A binder at this site has to cover a helical surface rich in leucine and isoleucine while also accommodating an exposed strand edge and a border of amides and charges. Burying nonpolar surface releases water, but burying a polar group without a partner carries a cost. The target comes from the alpha subunit of Sphingobacterium DNA-directed RNA polymerase, and the design is an 87-residue minibinder. All structures here are predicted, and every effect on binding is computed from them rather than measured.

Target sequence: MNPSEIISKLKELQARGEHMVSISELLDFIQRRNEELLYGVDLFNERFSLDPQLVTLLNDHGINTVGDLCSKSITDLLRIKSFGKRRGYQIYDFLRQFNLKLAP

Starting binder: HKYTISIEKLLKKLKGKSPVEQFKIAVSSLFKALKKLIKSGQIKKNKVLLDKLEKTASKIINGEYKTAEEMQDLIFEFVKTYKKILQ

Computed backbone of the complex, before any changes:
Amino acid sequence: MNPSEIISKLKELQARGEHMVSISELLDFIQRRNEELLYGVDLFNERFSLDPQLVTLLNDHGINTVGDLCSKSITDLLRIKSFGKRRGYQIYDFLRQFNLKLAP
Amino acid sequence: HKYTISIEKLLKKLKGKSPVEQFKIAVSSLFKALKKLIKSGQIKKNKVLLDKLEKTASKIINGEYKTAEEMQDLIFEFVKTYKKILQ
């Protein structure tokens, strides 16, 4: 899936006959664009401050990128041996920092 | 939600700019809009959050980061702080 450009979103509003964009809409546009740029980033990226043992466990189950992680539900993750409640909290805290969520 | 930005004017600023420059232009436009809302009294001034937002915006606009990931972190922080001010 290609990331949405800010220009494309503004042009969509313009095509609907809108002349103005709200502060809230523009904030959402830049946040969504920024989130889309994160999906391909490796979970081992040092800025994430994730427990290396947790990342290794995820990598062993085919979860290598932020996008891979976001495609999983908490139920999917709890099926992984050694992935318990504490590691679930670590994942929720991590994703919340970037306004991301696990799949429902 | 009380201040709006002209789509035509914003598109003119964004035209021909790289994705990175588009983020900088959007951040600048949003920061200007917030300052107007505070000056008009439509939003209560919060010095701590506003100082944090201004510092974050300045780093994005002036390119004070070394990697794309650092820029992404700054943008997430900008939006998060902005939304707290609007609450």

## Mutant 1

With L14M, L37N and D73S, the mutant is predicted to perform on par with the starting design. Binder Met14 reaches target Ile6 and Leu10 as well as Ile7, which leucine already touched. Binder Ser73 trades a salt bridge to target Arg47 for a hydrogen bond, and Asn37 stays at the margin. Small gains and losses may cancel, and the starting design is kept.

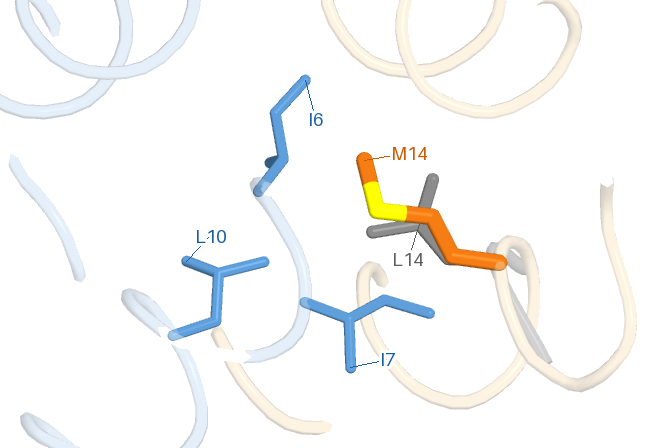
L14M beside target Ile6, Ile7 and Leu10, with the old side chain gray, the new one orange and target residues blue. Here and below, any dashes link polar atoms that lie close in one sampled model; the description keeps to bonds found in a majority of the models.

## Mutant 2

The replacements are Q22S, L30P and V79A, and the predicted hold on the target is far looser. No reliable bound arrangement emerges. Binder Leu30 had rested on target Ile23, Leu26 and Leu27, Val79 on Leu27, Ile30 and Gln31, and Gln22 on Ile7. Proline probably disrupts the second helix, while the other replacements strip away packing surface.

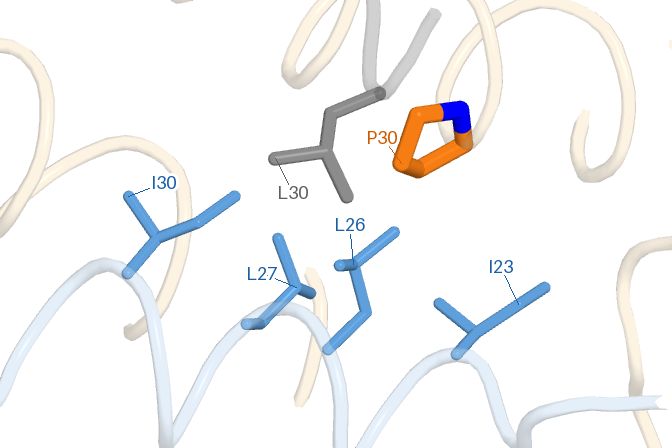
L30P with target Ile23, Leu26, Leu27 and Ile30.

## Mutant 3

Set against the starting design, the Y3P and I61V mutant shows about the same predicted binding. Binder Pro3 keeps the backbone hydrogen bond to target Ile23 and adds packing there, but binder Ala33 loses its contact with that residue. Position 61 stays off the interface. Neither replacement is adopted here.

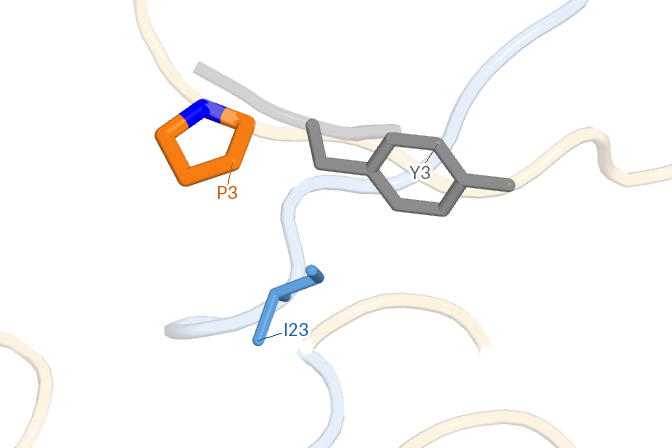
Y3P next to target Ile23.

## Mutant 4

Once Y3P, L14M and P19D are made, the predicted interaction is strengthened. Binder Pro3 lies against target Ile23, without the backbone hydrogen bond, and Met14 again spans target Ile6, Ile7 and Leu10. Where proline only grazed target Arg33, binder Asp19 forms a salt bridge, despite the like charge of target Glu5 nearby.

The first two replacements have appeared in neutral mutants, which points to Asp19 without isolating it. All three are carried forward in the best design so far.

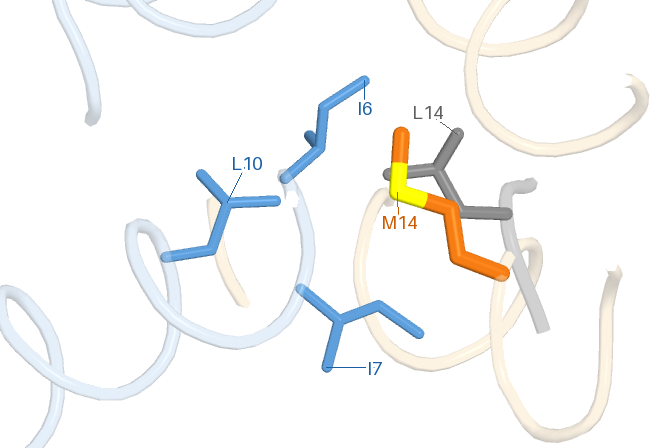
L14M with target Ile6, Ile7 and Leu10.

## Mutant 5

With I5L, Q72H and F76G, predicted affinity is maintained. Binder Leu5 preserves the backbone pairing with target Val21. Binder His72 keeps contact with target Asn34 and Leu38 but lacks glutamine's hydrogen bonds to Leu37 and Arg47. Gly76 gives up the phenyl ring's packing on target Asn34, Glu35, Leu38 and Phe98, so that ring appears dispensable. The best design so far is unchanged.

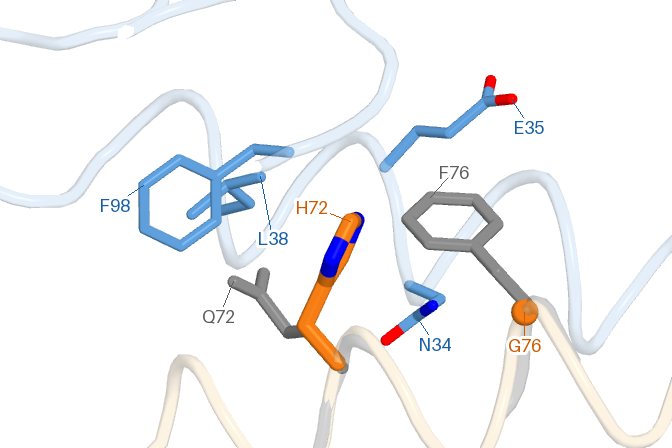
Q72H and F76G near target Asn34, Glu35, Leu38 and Phe98, with the old binder laid onto the new pose.

## Mutant 6

After D19P, Q22W and Q72S, the modelled interface is plausibly much less stable. Binder Pro19 loses the salt bridge to target Arg33. Ser72 hydrogen-bonds to target Asn34 but no longer reaches Leu37, Leu38 or Arg47, and the bulky Trp22 finds only target Ile7, as glutamine did. Losses at both 19 and 72 could contribute.

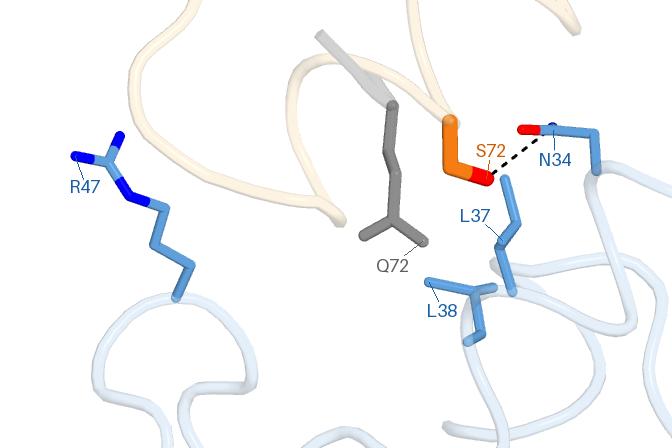
Q72S with target Asn34, Leu37, Leu38 and Arg47.

## Mutant 7

The D73S and F76G mutant is predicted to perform better than the best design so far. Binder Asp73 had by now only a faint contact with target Arg47, whereas Ser73 hydrogen-bonds to the backbone of target Gln97 and packs against Phe98. Binder Thr67 and Glu69 gain contacts with target Arg47 and Phe48, respectively.

Removing the ring at 76 may let the binder's fourth helix settle where serine can reach these new partners. Each replacement has previously appeared in a neutral mutant, so they may depend on each other. Both are carried forward.

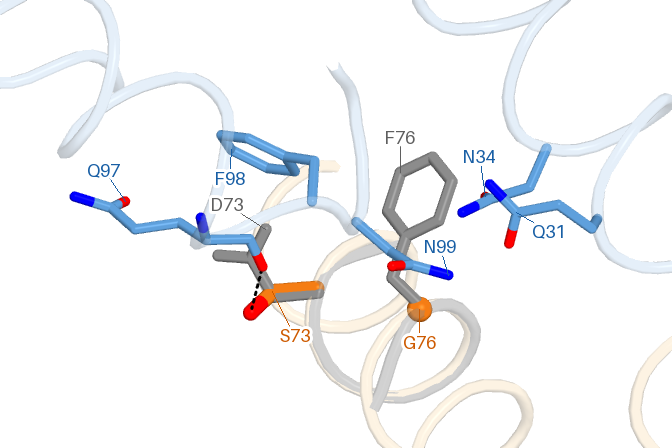
F76G and D73S near target Gln31, Asn34, Gln97, Phe98 and Asn99, with the old binder laid onto the new pose.

## Mutant 8

Here the changes are A26V, Q72S and I75H, and the computed hold is much looser. Binder Ser72 loses its packing on target Asn34, although it still hydrogen-bonds there. Val26 touches more of the target, including Ile6, and His75 adds a hydrogen bond to target Arg33. These additions may come with crowding, and the short serine again accompanies a large decline.

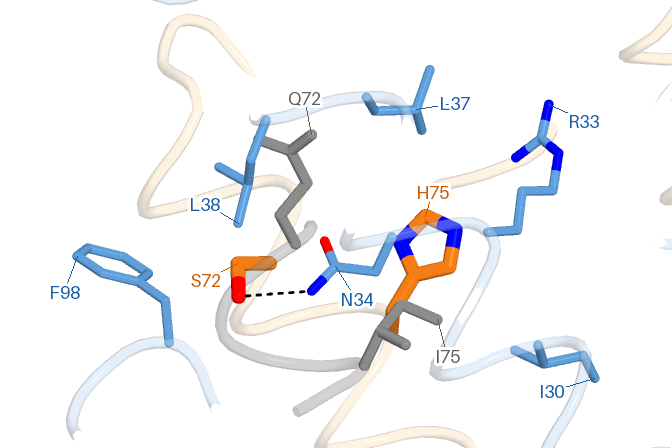
Q72S and I75H among target Ile30, Arg33, Asn34, Leu37, Leu38 and Phe98.

## Mutant 9

When the K15I and F23W mutant is compared with the best design so far, its predicted binding is far inferior. Binder Phe23 had fitted among target Ile6, Ile30, Arg33, Asn34 and Leu37. Tryptophan keeps the isoleucines and picks up target Pro3 but loses the rest, suggesting that the larger ring cannot sit the same way. Binder Ile15 gains packing on target Ile7.

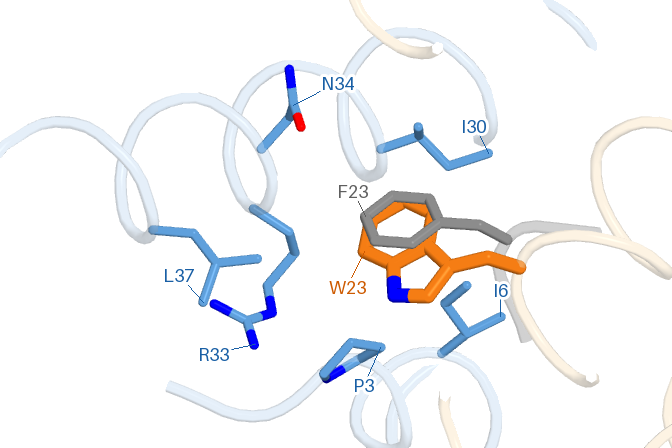
F23W with target Pro3, Ile6, Ile30, Arg33, Asn34 and Leu37.

## Mutant 10

With F23Y and L74N in place, the predicted interaction is severely undermined. Binder Tyr23 retains only target Ile6 and Ile30, and binder Asp19 loses its salt bridge to target Arg33. The added hydroxyl may displace the ring. Position 74 has no lasting target contact, though asparagine there could disturb the binder's own fold.

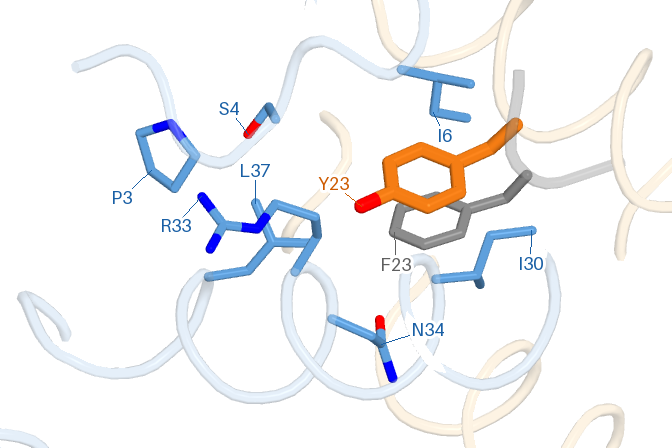
F23Y with target Ile6, Ile30, Arg33, Asn34 and Leu37.

## Mutant 11

For D19P with F23Y, expected affinity decreases sharply. Binder Tyr23 touches target Arg33 this time but again misses Asn34 and Leu37, while Pro19 cannot form the salt bridge. The repeated loss of ring contacts suggests a poor fit for tyrosine, although its share of the decline is unknown.

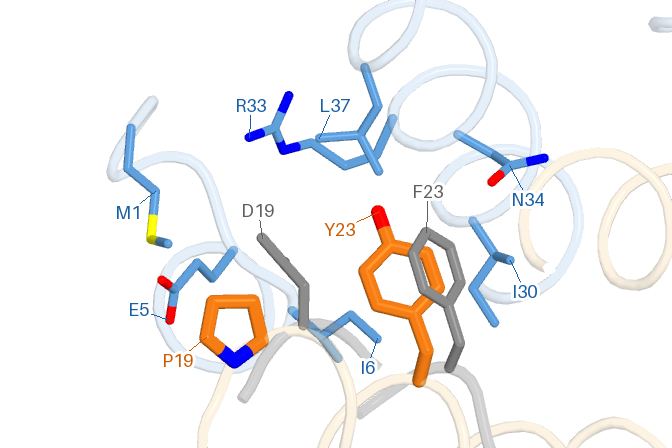
F23Y and D19P near target Glu5, Ile6, Ile30, Arg33, Asn34 and Leu37.

## Mutant 12

The interface after V27R and S73A is predicted to be much less stable. Binder Ala73 still meets target Phe98 but has no hydroxyl to offer the Gln97 backbone. Arg27 finds no steady partner, and it puts a long, charged side chain where valine grazed the nonpolar target Ile30. Either change could be responsible.

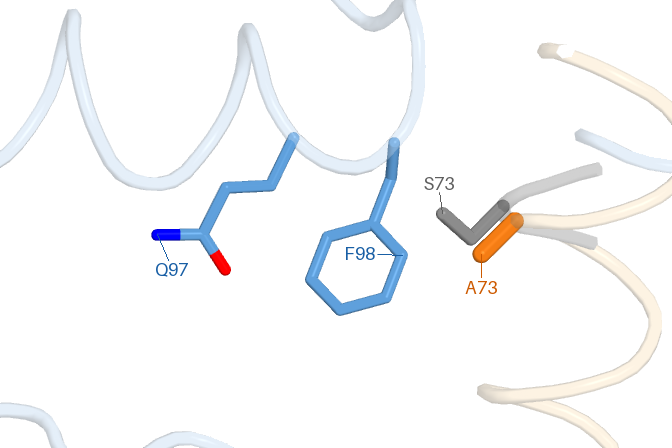
S73A beside target Gln97 and Phe98.

## Mutant 13

The I75F and K83E mutant performs far worse in prediction than the best design so far. Binder Ile75 had packed against target Asn34, but phenylalanine only brushes it, and binder Phe23 loses that contact too. The ring may be too bulky for the space. Position 83 remains marginal, so the contacts say little about its charge reversal.

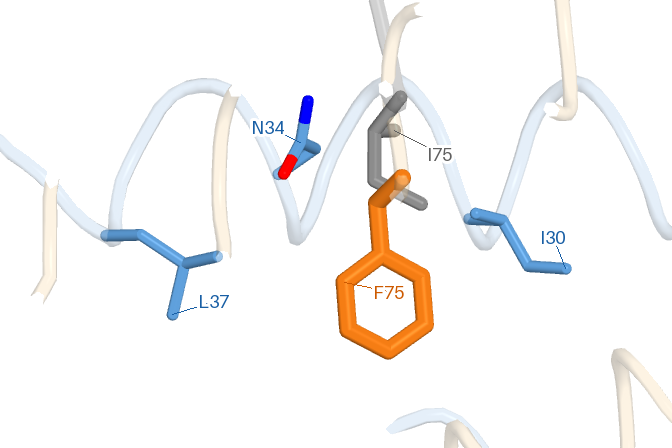
I75F with target Ile30, Asn34 and Leu37.

## Mutant 14

D19P and T67N are introduced, and the predicted hold is looser. Binder Asn67 rests on target Arg47 just as threonine did, whereas Pro19 gives up the bridge to target Arg33. A new salt bridge from binder Glu69 to target Arg47 apparently does not compensate. This strengthens the case that Asp19 is useful.

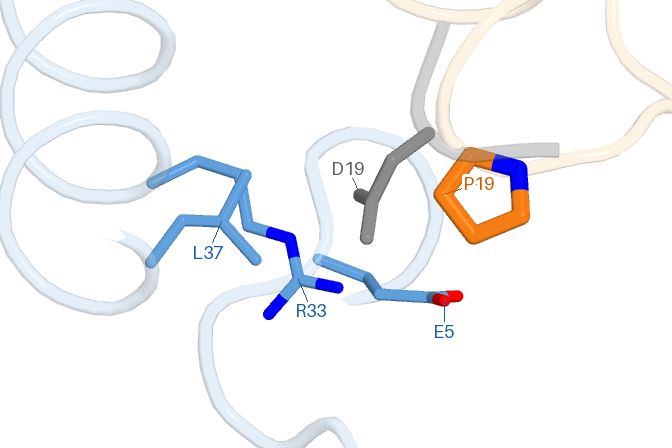
D19P with target Glu5, Arg33 and Leu37.

## Mutant 15

Set against the best design so far, the S6D, F23H and T67I mutant has greatly inferior computed binding. Binder His23 keeps target Ile6 and Arg33 but loses Ile30, Asn34 and Leu37. The smaller, more polar ring probably fills this largely hydrophobic hollow poorly. Binder Asp6 packs on target Met20, and Ile67 maintains contact with target Arg47.

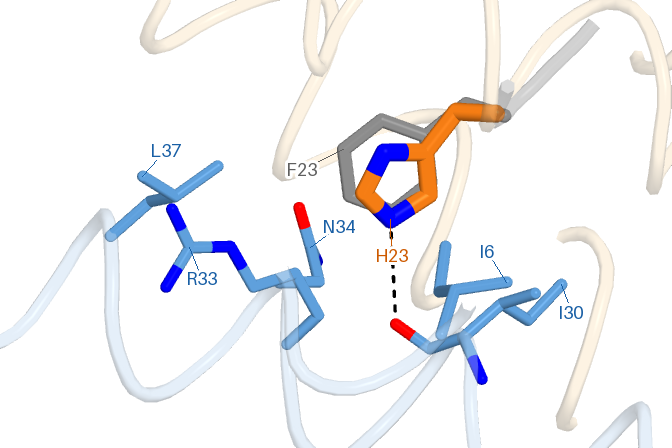
F23H with target Ile6, Ile30, Arg33, Asn34 and Leu37.

## Mutant 16

Once D19Q, L30R and I75Q are made, the predicted interaction is badly undermined. The binder has no dependable placement, so new contacts cannot be read. Binder Arg30 would push a charge into the patch formed by target Ile23, Leu26 and Leu27, a likely cause. The mutant also gives up the charge at 19 and the nonpolar side chain at 75.

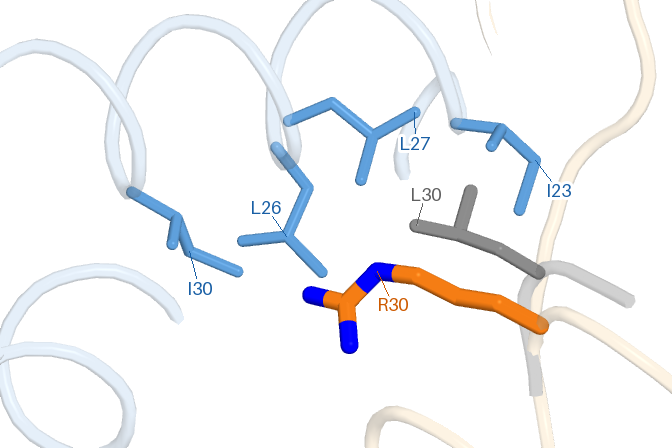
L30R with target Ile23, Leu26, Leu27 and Ile30.

## Mutant 17

With Q72H and E77Q, predicted affinity increases. Binder His72 keeps glutamine's contacts with target Asn34 and Leu38, adds a further hydrogen bond to Asn34 and packs on Leu37. Binder Glu77 had no steady partner, but Gln77 hydrogen-bonds to the backbone of target Arg96 and Gln97.

An amide can donate to backbone carbonyls where a carboxylate cannot, which may explain the gain. His72 has also appeared in a neutral mutant, and neither replacement is tested alone. Both are carried forward.

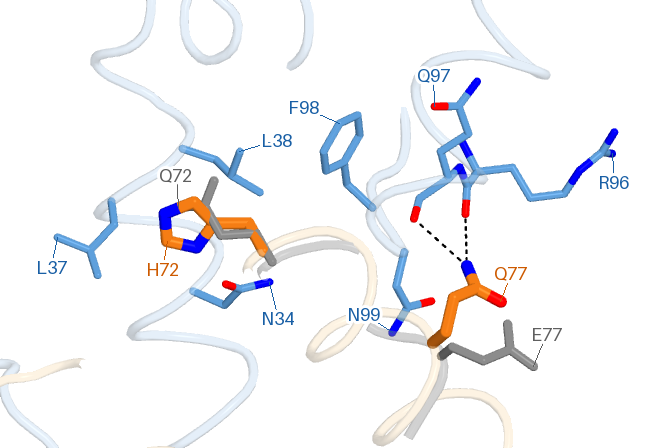
Q72H and E77Q near target Asn34, Leu37, Leu38, Arg96, Gln97, Phe98 and Asn99.

## Mutant 18

After A26L and A33S, the modelled interface is plausibly far less stable. Binder Leu26 adds target Ile6 to alanine's contacts with target Leu26 and Ile30, but binder Met14 loses target Leu10, and Ser33 only skims target Ile23. As with valine at 26, extra bulk may wedge neighboring contacts apart, though the polar serine could also contribute.

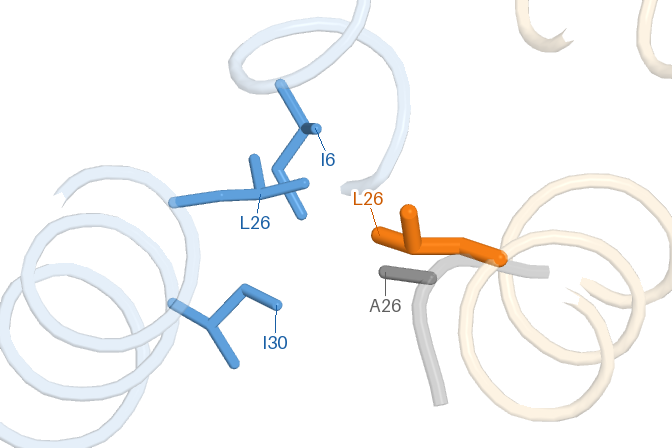
A26L with target Ile6, Leu26 and Ile30.

## What the target wants

The best design overall is mutant 17, which carries Y3P, L14M, P19D, Q72H, D73S, F76G and E77Q and is predicted to bind far better than the start.

Final binder: HKPTISIEKLLKKMKGKSDVEQFKIAVSSLFKALKKLIKSGQIKKNKVLLDKLEKTASKIINGEYKTAEEMHSLIGQFVKTYKKILQ

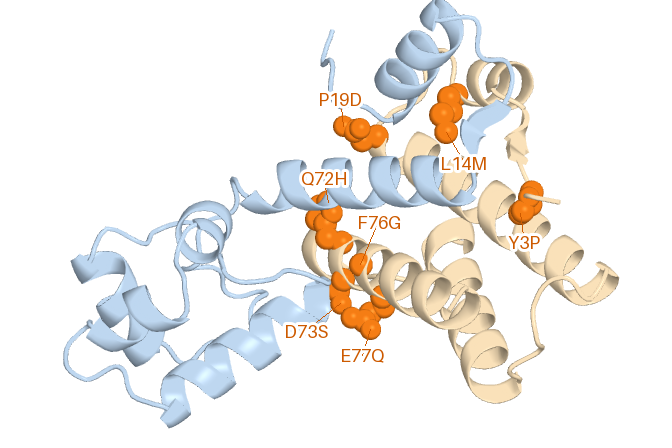
The whole final complex, with the target pale blue, the binder pale orange and side chains that differ from the start as orange spheres.

The predictions favor a closely fitted nonpolar center: binder Phe23 between target Ile6, Ile30 and Leu37, Leu30 on target Ile23, Leu26 and Leu27, a small alanine at 26, and Ile75 against target Asn34. Binder Ile5 and Ile7 pair through their backbones with target Val21 and His19, while Ile7, Leu11 and Met14 cover the target's first helix.

Around that center, they favor polar groups with specific partners: binder Asp19 facing target Arg33, histidine or glutamine at 72 reaching target Asn34 and Leu38, and Ser73 and Gln77 bonding to the target backbone around Gln97, with glycine at 76 apparently leaving room.

Because the replacements come in groups, individual preferences remain inferences. On that basis, the predictions argue against other rings at binder position 23, added bulk at 26, proline or charge at 30, aromatic or polar side chains at 75, serine at 72, and loss of the acid at 19.